# Reading a minibinder's interface with an N-acetyltransferase

The surface this binder covers on a Pseudomonadota N-acetyltransferase spans helices, strands and loops. It includes leucine and isoleucine side chains, aromatic rings among charged residues, and a loop rich in aspartate and glycine.

Target sequence: MPLNSPAPSPFLVRPAAAADIDAIFHVRTSVRENALTGDELAALGITPASIHAAITAAPCAWVAERDGKVVGFAMADLPEDCLFAVFVLPEHEGQGVGRQLIQAGEAALFRHHPVIWLETDAASRAAAVYRHLGWTPAGDAGDGDVRLQKLRP

Starting binder, 91 residues: SREPVRYLKLFLEVLKNQGFSKEEAKELKEEFKEFIREFYEKNGLEPVEFDENLSIETVPDIAPEYIPLTFRPGRGPYNKRILELIKEKRQ

Structure prediction before any mutation:
Amino acid sequence: MPLNSPAPSPFLVRPAAAADIDAIFHVRTSVRENALTGDELAALGITPASIHAAITAAPCAWVAERDGKVVGFAMADLPEDCLFAVFVLPEHEGQGVGRQLIQAGEAALFRHHPVIWLETDAASRAAAVYRHLGWTPAGDAGDGDVRLQKLRP
Amino acid sequence: SREPVRYLKLFLEVLKNQGFSKEEAKELKEEFKEFIREFYEKNGLEPVEFDENLSIETVPDIAPEYIPLTFRPGRGPYNKRILELIKEKRQ
């Protein structure tokens, strides 16, 4: 007899709003890979005000919400056809959150561009997720990074 | 190819926001340009051409484009170098 596995709480991916900014910073500073502290972000000019300006200027950001809490986010550079941020809290990894955030970014980018790109560590689990979603190599980006591209389906 | 110019612009915007003098920024600009050239050379990438007219006087105070450069996966070495140069100059 199989044991009943607890169903994971559902999550929803939606456009980011100004109210999500603190949660976006929390996610960004809580990841294990490519981490930056709040002080490092501020030193690089990344503040609540600069994120607010970016997300209100264009529909370029999405959050994943579970049980009323933001557990991940993505951001795209719409003028440059690039998906540049996908971050998920460590305790919510491996549950399809990143995949749905990627797909939200793809949909927005493809409204404007027939070919979109990103860069990632070639050996990372994220690179495998992107390849599973149909992203393909488009060049060497240096130091073990690869540029991936995707064509509008 | 346009990434190094965008990163140099980001660096200058950061220096402007941090209140560095024109003279300090000139020195740091050249150090960061050398880092970018060395990065490209090390990785067998095409030689870098910079816009020599960029300075802290010509860059805007806030540019939305530096959020993508800062957050992009695989750009940790650029972020790290910017932070190192700022820290070293302040000490």

All structures and mutation effects here are computational predictions, not measurements. Each trial is compared with the reference, the best design so far, which is initially the starting binder. Mutations are always in the binder, and target residues are labelled as such.

## Trial 1: L45Y/P73I

The binder bearing L45Y/P73I is predicted to engage the target about as tightly as the reference. L45 only grazes target D140, whereas tyrosine hydrogen-bonds to the backbone of target D140 and G142. I73 gives up proline's faint contacts. The mutations may offset each other, or both may matter little.

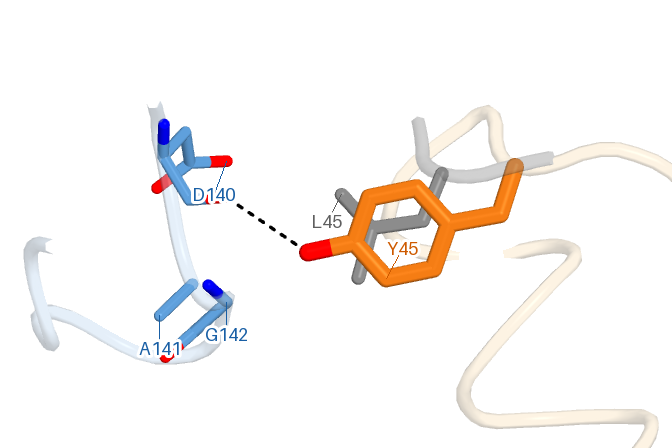
L45Y beside target D140, A141 and G142, with the old side chain gray, the new one orange and target residues blue. Here and below, any dashes link polar atoms that lie close in one sampled model; a bond that most other predictions lack is treated as absent in the text.

## Trial 2: L45A/L83M

With L45A/L83M in place, the modelled binder falls far below the reference. L83 originally rests against target E40 and L44, while L45 is peripheral. The variant cannot be placed reliably on the target, so contacts cannot show which lost leucine matters.

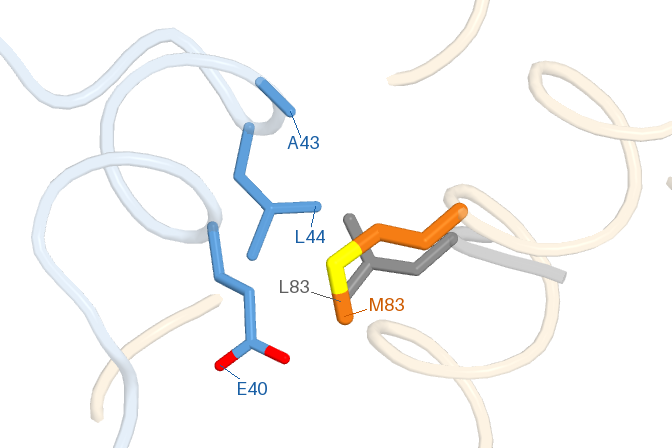
L83M with target E40, A43 and L44.

## Trial 3: G74K/R75S

The G74K/R75S variant is expected to bind about as well as the reference. K74 packs against target A141 and hydrogen-bonds to its backbone, while S75 loses arginine's salt bridge to target E119. A level result for a pair does not establish that either mutation is neutral alone.

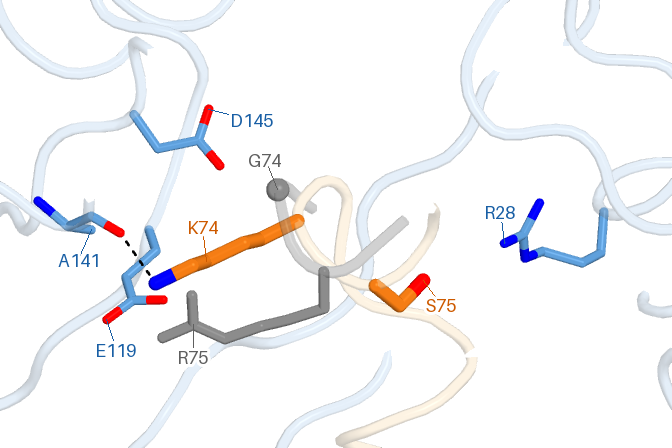
G74K/R75S with target R28, E119, A141 and D145.

## Trial 4: F39L/Y66H

F39L/Y66H leaves predicted binding roughly where it is. L39 loses phenylalanine's packing against target G142 and D143, and H66 loses tyrosine's hydrogen bond to the backbone of target G45. These contacts appear dispensable.

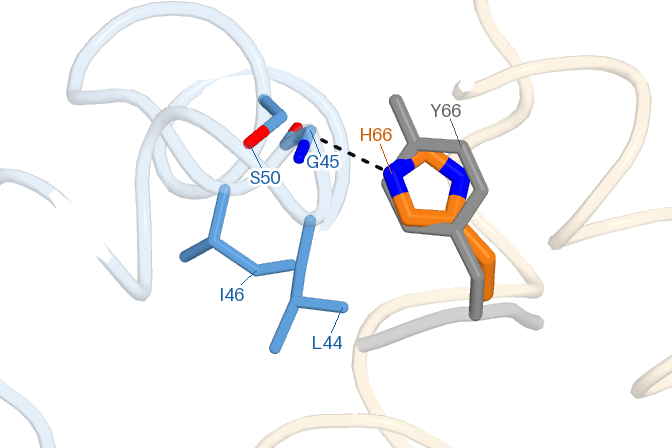
Y66H with target L44, G45, I46 and S50.

## Trial 5: Y66D/R72V

Relative to the reference, Y66D/R72V weakens the computed association. Y66 originally lies against target G45 and I46, and R72 against target W117, but the variant's placement is uncertain. A carboxylate beside a nonpolar patch could be costly, as could valine's shorter reach.

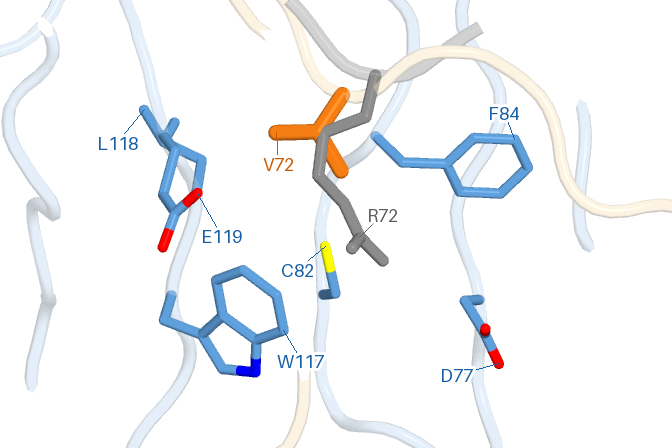
R72V with target D77, F84, W117 and E119.

## Trial 6: V14M

The binder bearing V14M is predicted to engage the target less tightly than the reference. Both side chains touch target L44, but the binder shifts: I67 loses target I51 and F84, and P68 loses target D77. The longer methionine probably fits only by displacing the binder, and new contacts elsewhere do not compensate.

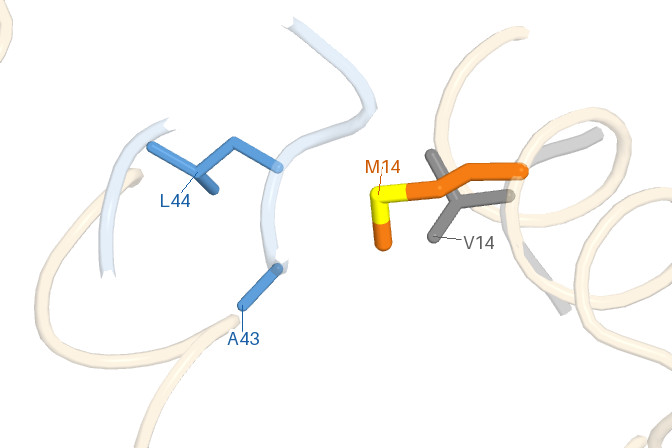
V14M with target A43 and L44, the old binder laid onto the new pose.

## Trial 7: G74H/I86N

With G74H/I86N in place, the modelled binder underperforms the reference by a wide margin. G74 originally just brushes target D145, and I86 has no stable target partner. No dependable complex emerges for the variant, and the old contacts do not explain the drop.

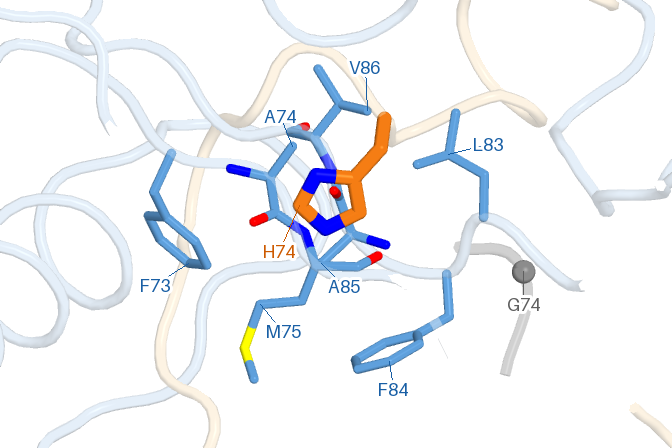
G74H with target F73, M75, F84 and A85, the variant laid onto the earlier design's pose.

## Trial 8: T70V/P77K

The T70V/P77K variant is expected to bind far more avidly than the reference. V70 keeps threonine's contacts with target L44 and I46 while replacing a hydroxyl with a methyl, plausibly a better match for these nonpolar neighbours. Where proline hardly reaches target D143, K77 packs against it and forms a salt bridge. Binder R2 also pairs with target E80. The credit cannot be divided, and both mutations enter the new reference.

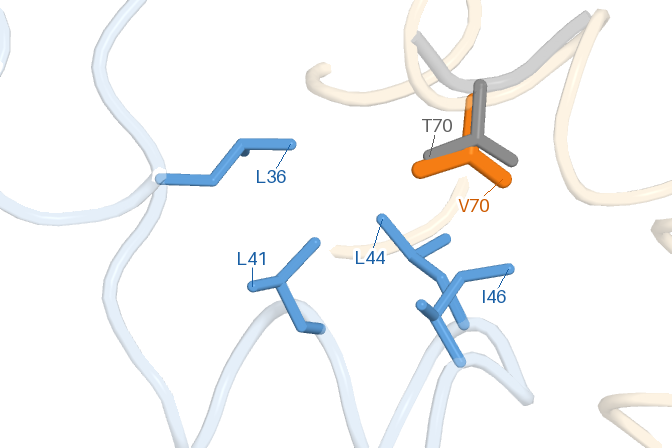
T70V with target L36, L41, L44 and I46.

## Trial 9: N43T/L83V

N43T/L83V impairs predicted binding. T43 loses asparagine's packing against target G142 and its hydrogen bond to the backbone of target D143. V83 still touches target E40 and L44, though perhaps less fully than leucine. Salt bridges from binder R6 and K42 also disappear, so the cost may be spread across the interface.

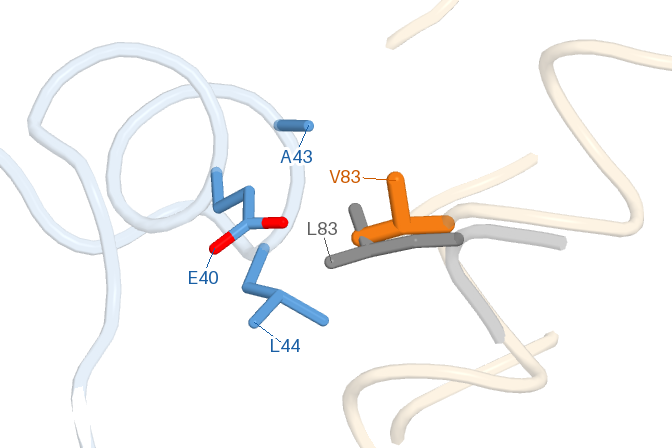
L83V with target E40, A43 and L44.

## Trial 10: F39K

Relative to the reference, F39K leaves the computed association essentially unaltered. Packing against target D143 becomes a salt bridge to it, and binder R75 switches from target E119 to D121. An exposed charge pair may earn little because water already solvates both partners well.

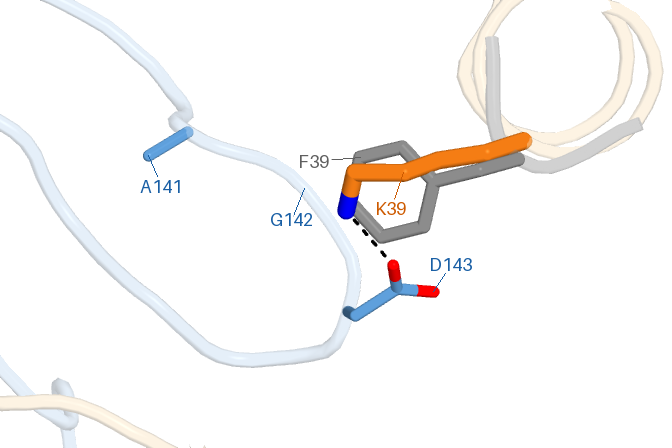
F39K with target A141, G142 and D143.

## Trial 11: F39Y

The binder bearing F39Y is predicted to hold the target about as tightly as the reference. Tyrosine keeps the ring against target D143 and adds a hydrogen bond to the backbone of target A141. Position 39 seems to accept quite different chemistries without rewarding them.

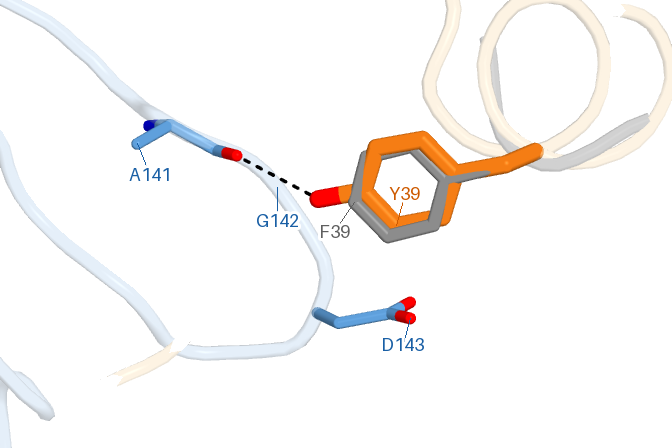
F39Y with target A141, G142 and D143.

## Trial 12: R75Q/K77E

With R75Q/K77E in place, the modelled binder roughly matches the reference. Q75 retains arginine's hydrogen bond to the backbone of target A141 but loses the salt bridge to target E119. E77 replaces attraction to target D143 with a like-charge encounter. Either these salt bridges contribute little, or removing arginine offsets a cost at position 77.

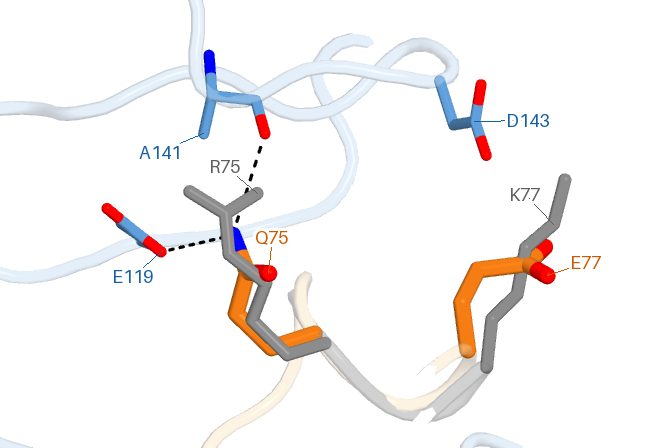
R75Q/K77E with target E119, A141 and D143.

## Trial 13: R75S

The R75S variant is expected to bind more avidly than the reference. Serine gives up arginine's bonds to target E119 and A141 and only skims target N34, while binder P73 gains packing against target E119. A smaller side chain may let this segment settle better. Trial 3 shows no such benefit, but it includes G74K and lacks T70V/P77K. R75S is carried forward.

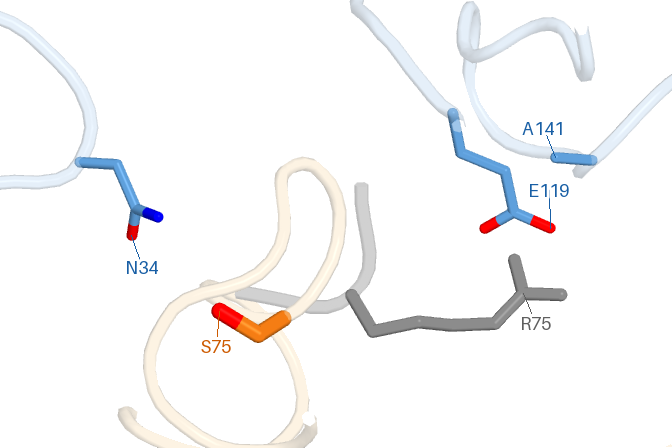
R75S with target N34, E119 and A141.

## Trial 14: V14I/G76V

V14I/G76V makes little difference to predicted binding. I14 preserves valine's contact with target L44, and V76 packs against target N34, which glycine scarcely reaches. Isoleucine, branched like valine, seems easier to accommodate than methionine. The added contacts bring no clear gain, and the reference stands.

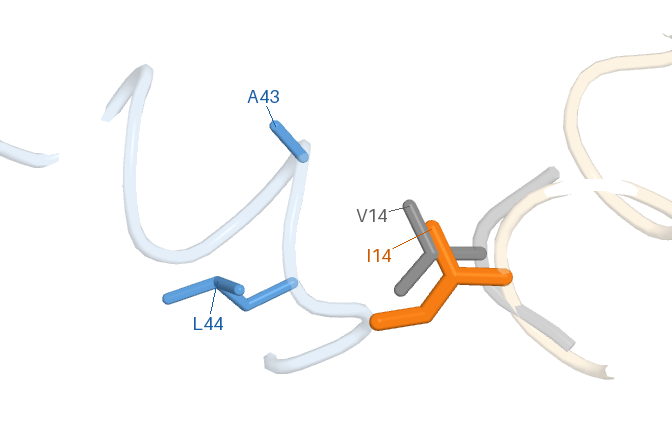
V14I with target A43 and L44.

## Trial 15: E13F/F71E

Relative to the reference, E13F/F71E strengthens the computed association. F71 sits in a largely hydrophobic pocket that includes target I46, I51, F73 and M75. Glutamate gives up those contacts but stays against target R28 and F84, forming a salt bridge with that arginine, while its backbone hydrogen-bonds to target N34. E13 has no stable target contact and F13 merely grazes target G45. The charge pair is thus an attractive explanation, though it is not isolated. Both mutations join the reference.

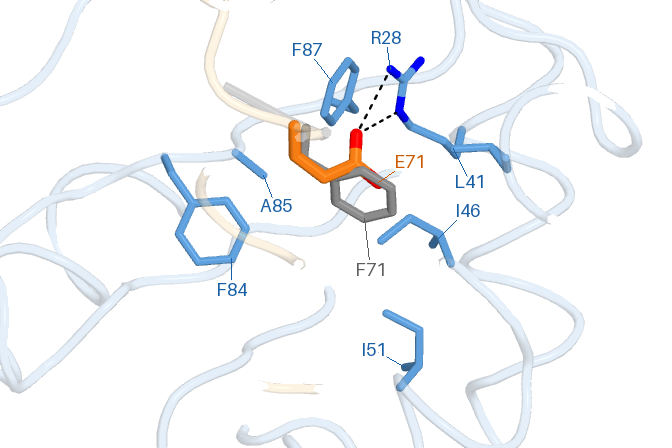
F71E with target R28, I46, I51 and F84.

## Trial 16: A63H/I67L

The binder bearing A63H/I67L is predicted to engage the target less tightly than the reference. H63 loses alanine's slight contact with target S50. L67 keeps target I46 and F84 but trades target S50 and I51 for M75, and binder R72 and P73 lose contact with target E119. Side-chain branching at position 67 may matter, although H63 could contribute.

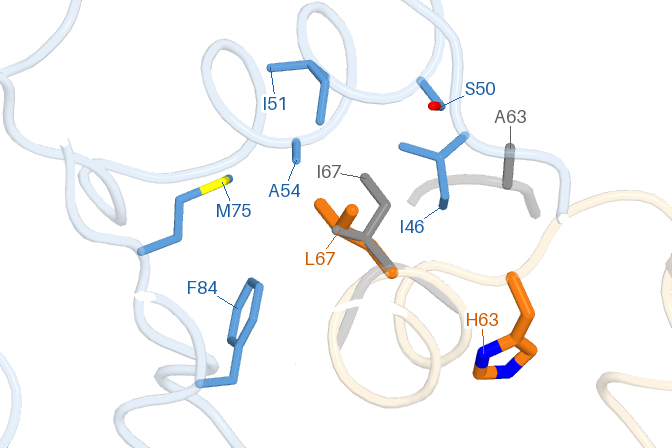
A63H/I67L with target I46, S50, I51, A54, M75 and F84.

## Trial 17: R72Y/I86K

With R72Y/I86K in place, the modelled binder falls far short of the reference. R72 lies against target F84 and W117 and pairs with target E119, a salt bridge tyrosine cannot make. The variant has no trustworthy placement. I86 lacks a stable target contact, yet both pairs that replace it fare very poorly, so it might support the binder's own fold.

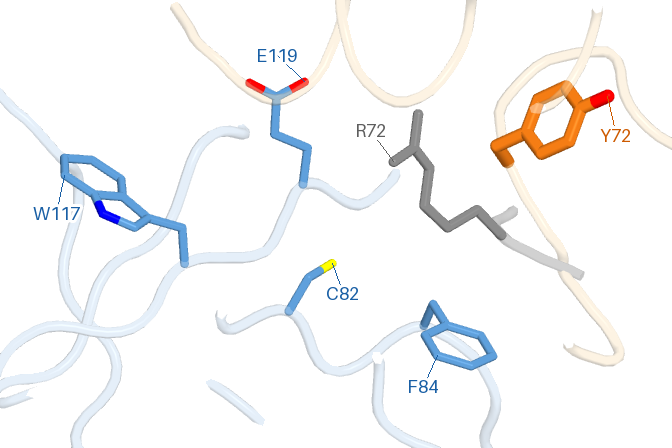
R72Y with target C82, F84, W117 and E119.

## Trial 18: P68F/E71F

The P68F/E71F variant is expected to bind less avidly than the reference. F71 regains broad hydrophobic packing but forfeits the salt bridge to target R28. F68 keeps proline's contact with target F84 but loses target D77, as does binder R6. This fits a preference for glutamate at 71, but the bulk of F68 could equally be responsible.

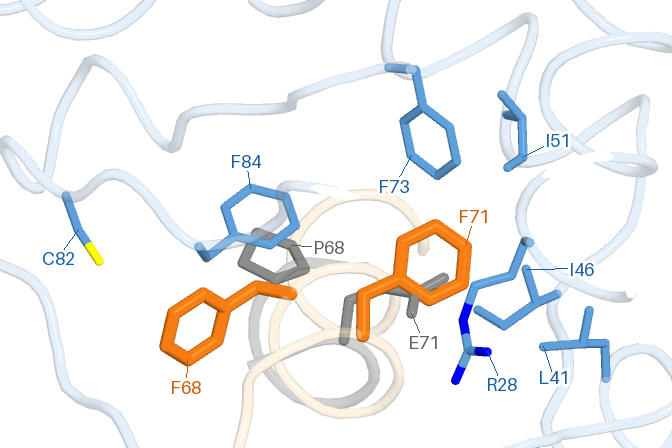
P68F/E71F with target R28, I46, I51, F73 and F84.

## What this target wants from a binder

The best design in the series comes from trial 15. It carries E13F/T70V/F71E/R75S/P77K and ranks far above the start, with a confidently predicted interface.

Final sequence: SREPVRYLKLFLFVLKNQGFSKEEAKELKEEFKEFIREFYEKNGLEPVEFDENLSIETVPDIAPEYIPLVERPGSGKYNKRILELIKEKRQ

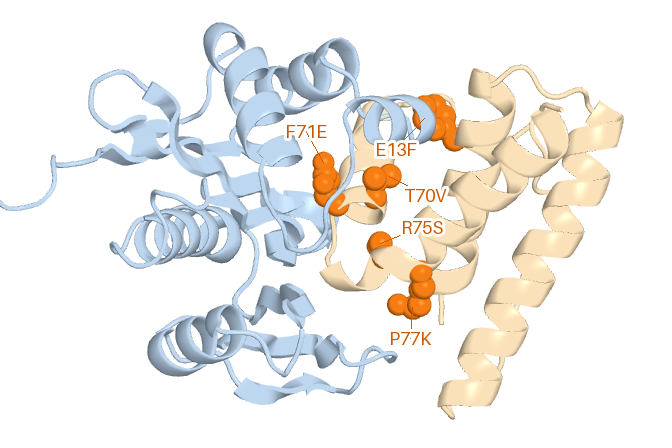
The final complex, with the target pale blue, the binder pale orange and side chains that differ from the start as orange spheres.

The predictions favor nonpolar cover for target L44 and I46, supplied by binder V14, I67, V70, I82 and L83. Around target F84, they favor keeping P68 and placing complementary charges: E71 facing target R28, R72 facing target E119, and R6 facing target D77. In this setting, serine is preferred to arginine at position 75. Lysine at 77 suits target D143, though its charge may be dispensable, and position 39 is permissive.

The predictions disfavor methionine at 14. Evidence from paired mutations also advises caution in replacing binder N43, I67, P68, R72, L83 or I86. Overall, they favor side chains that fit their site while preserving neighbouring contacts, since an extra hydrogen bond or salt bridge alone often brings no computed gain.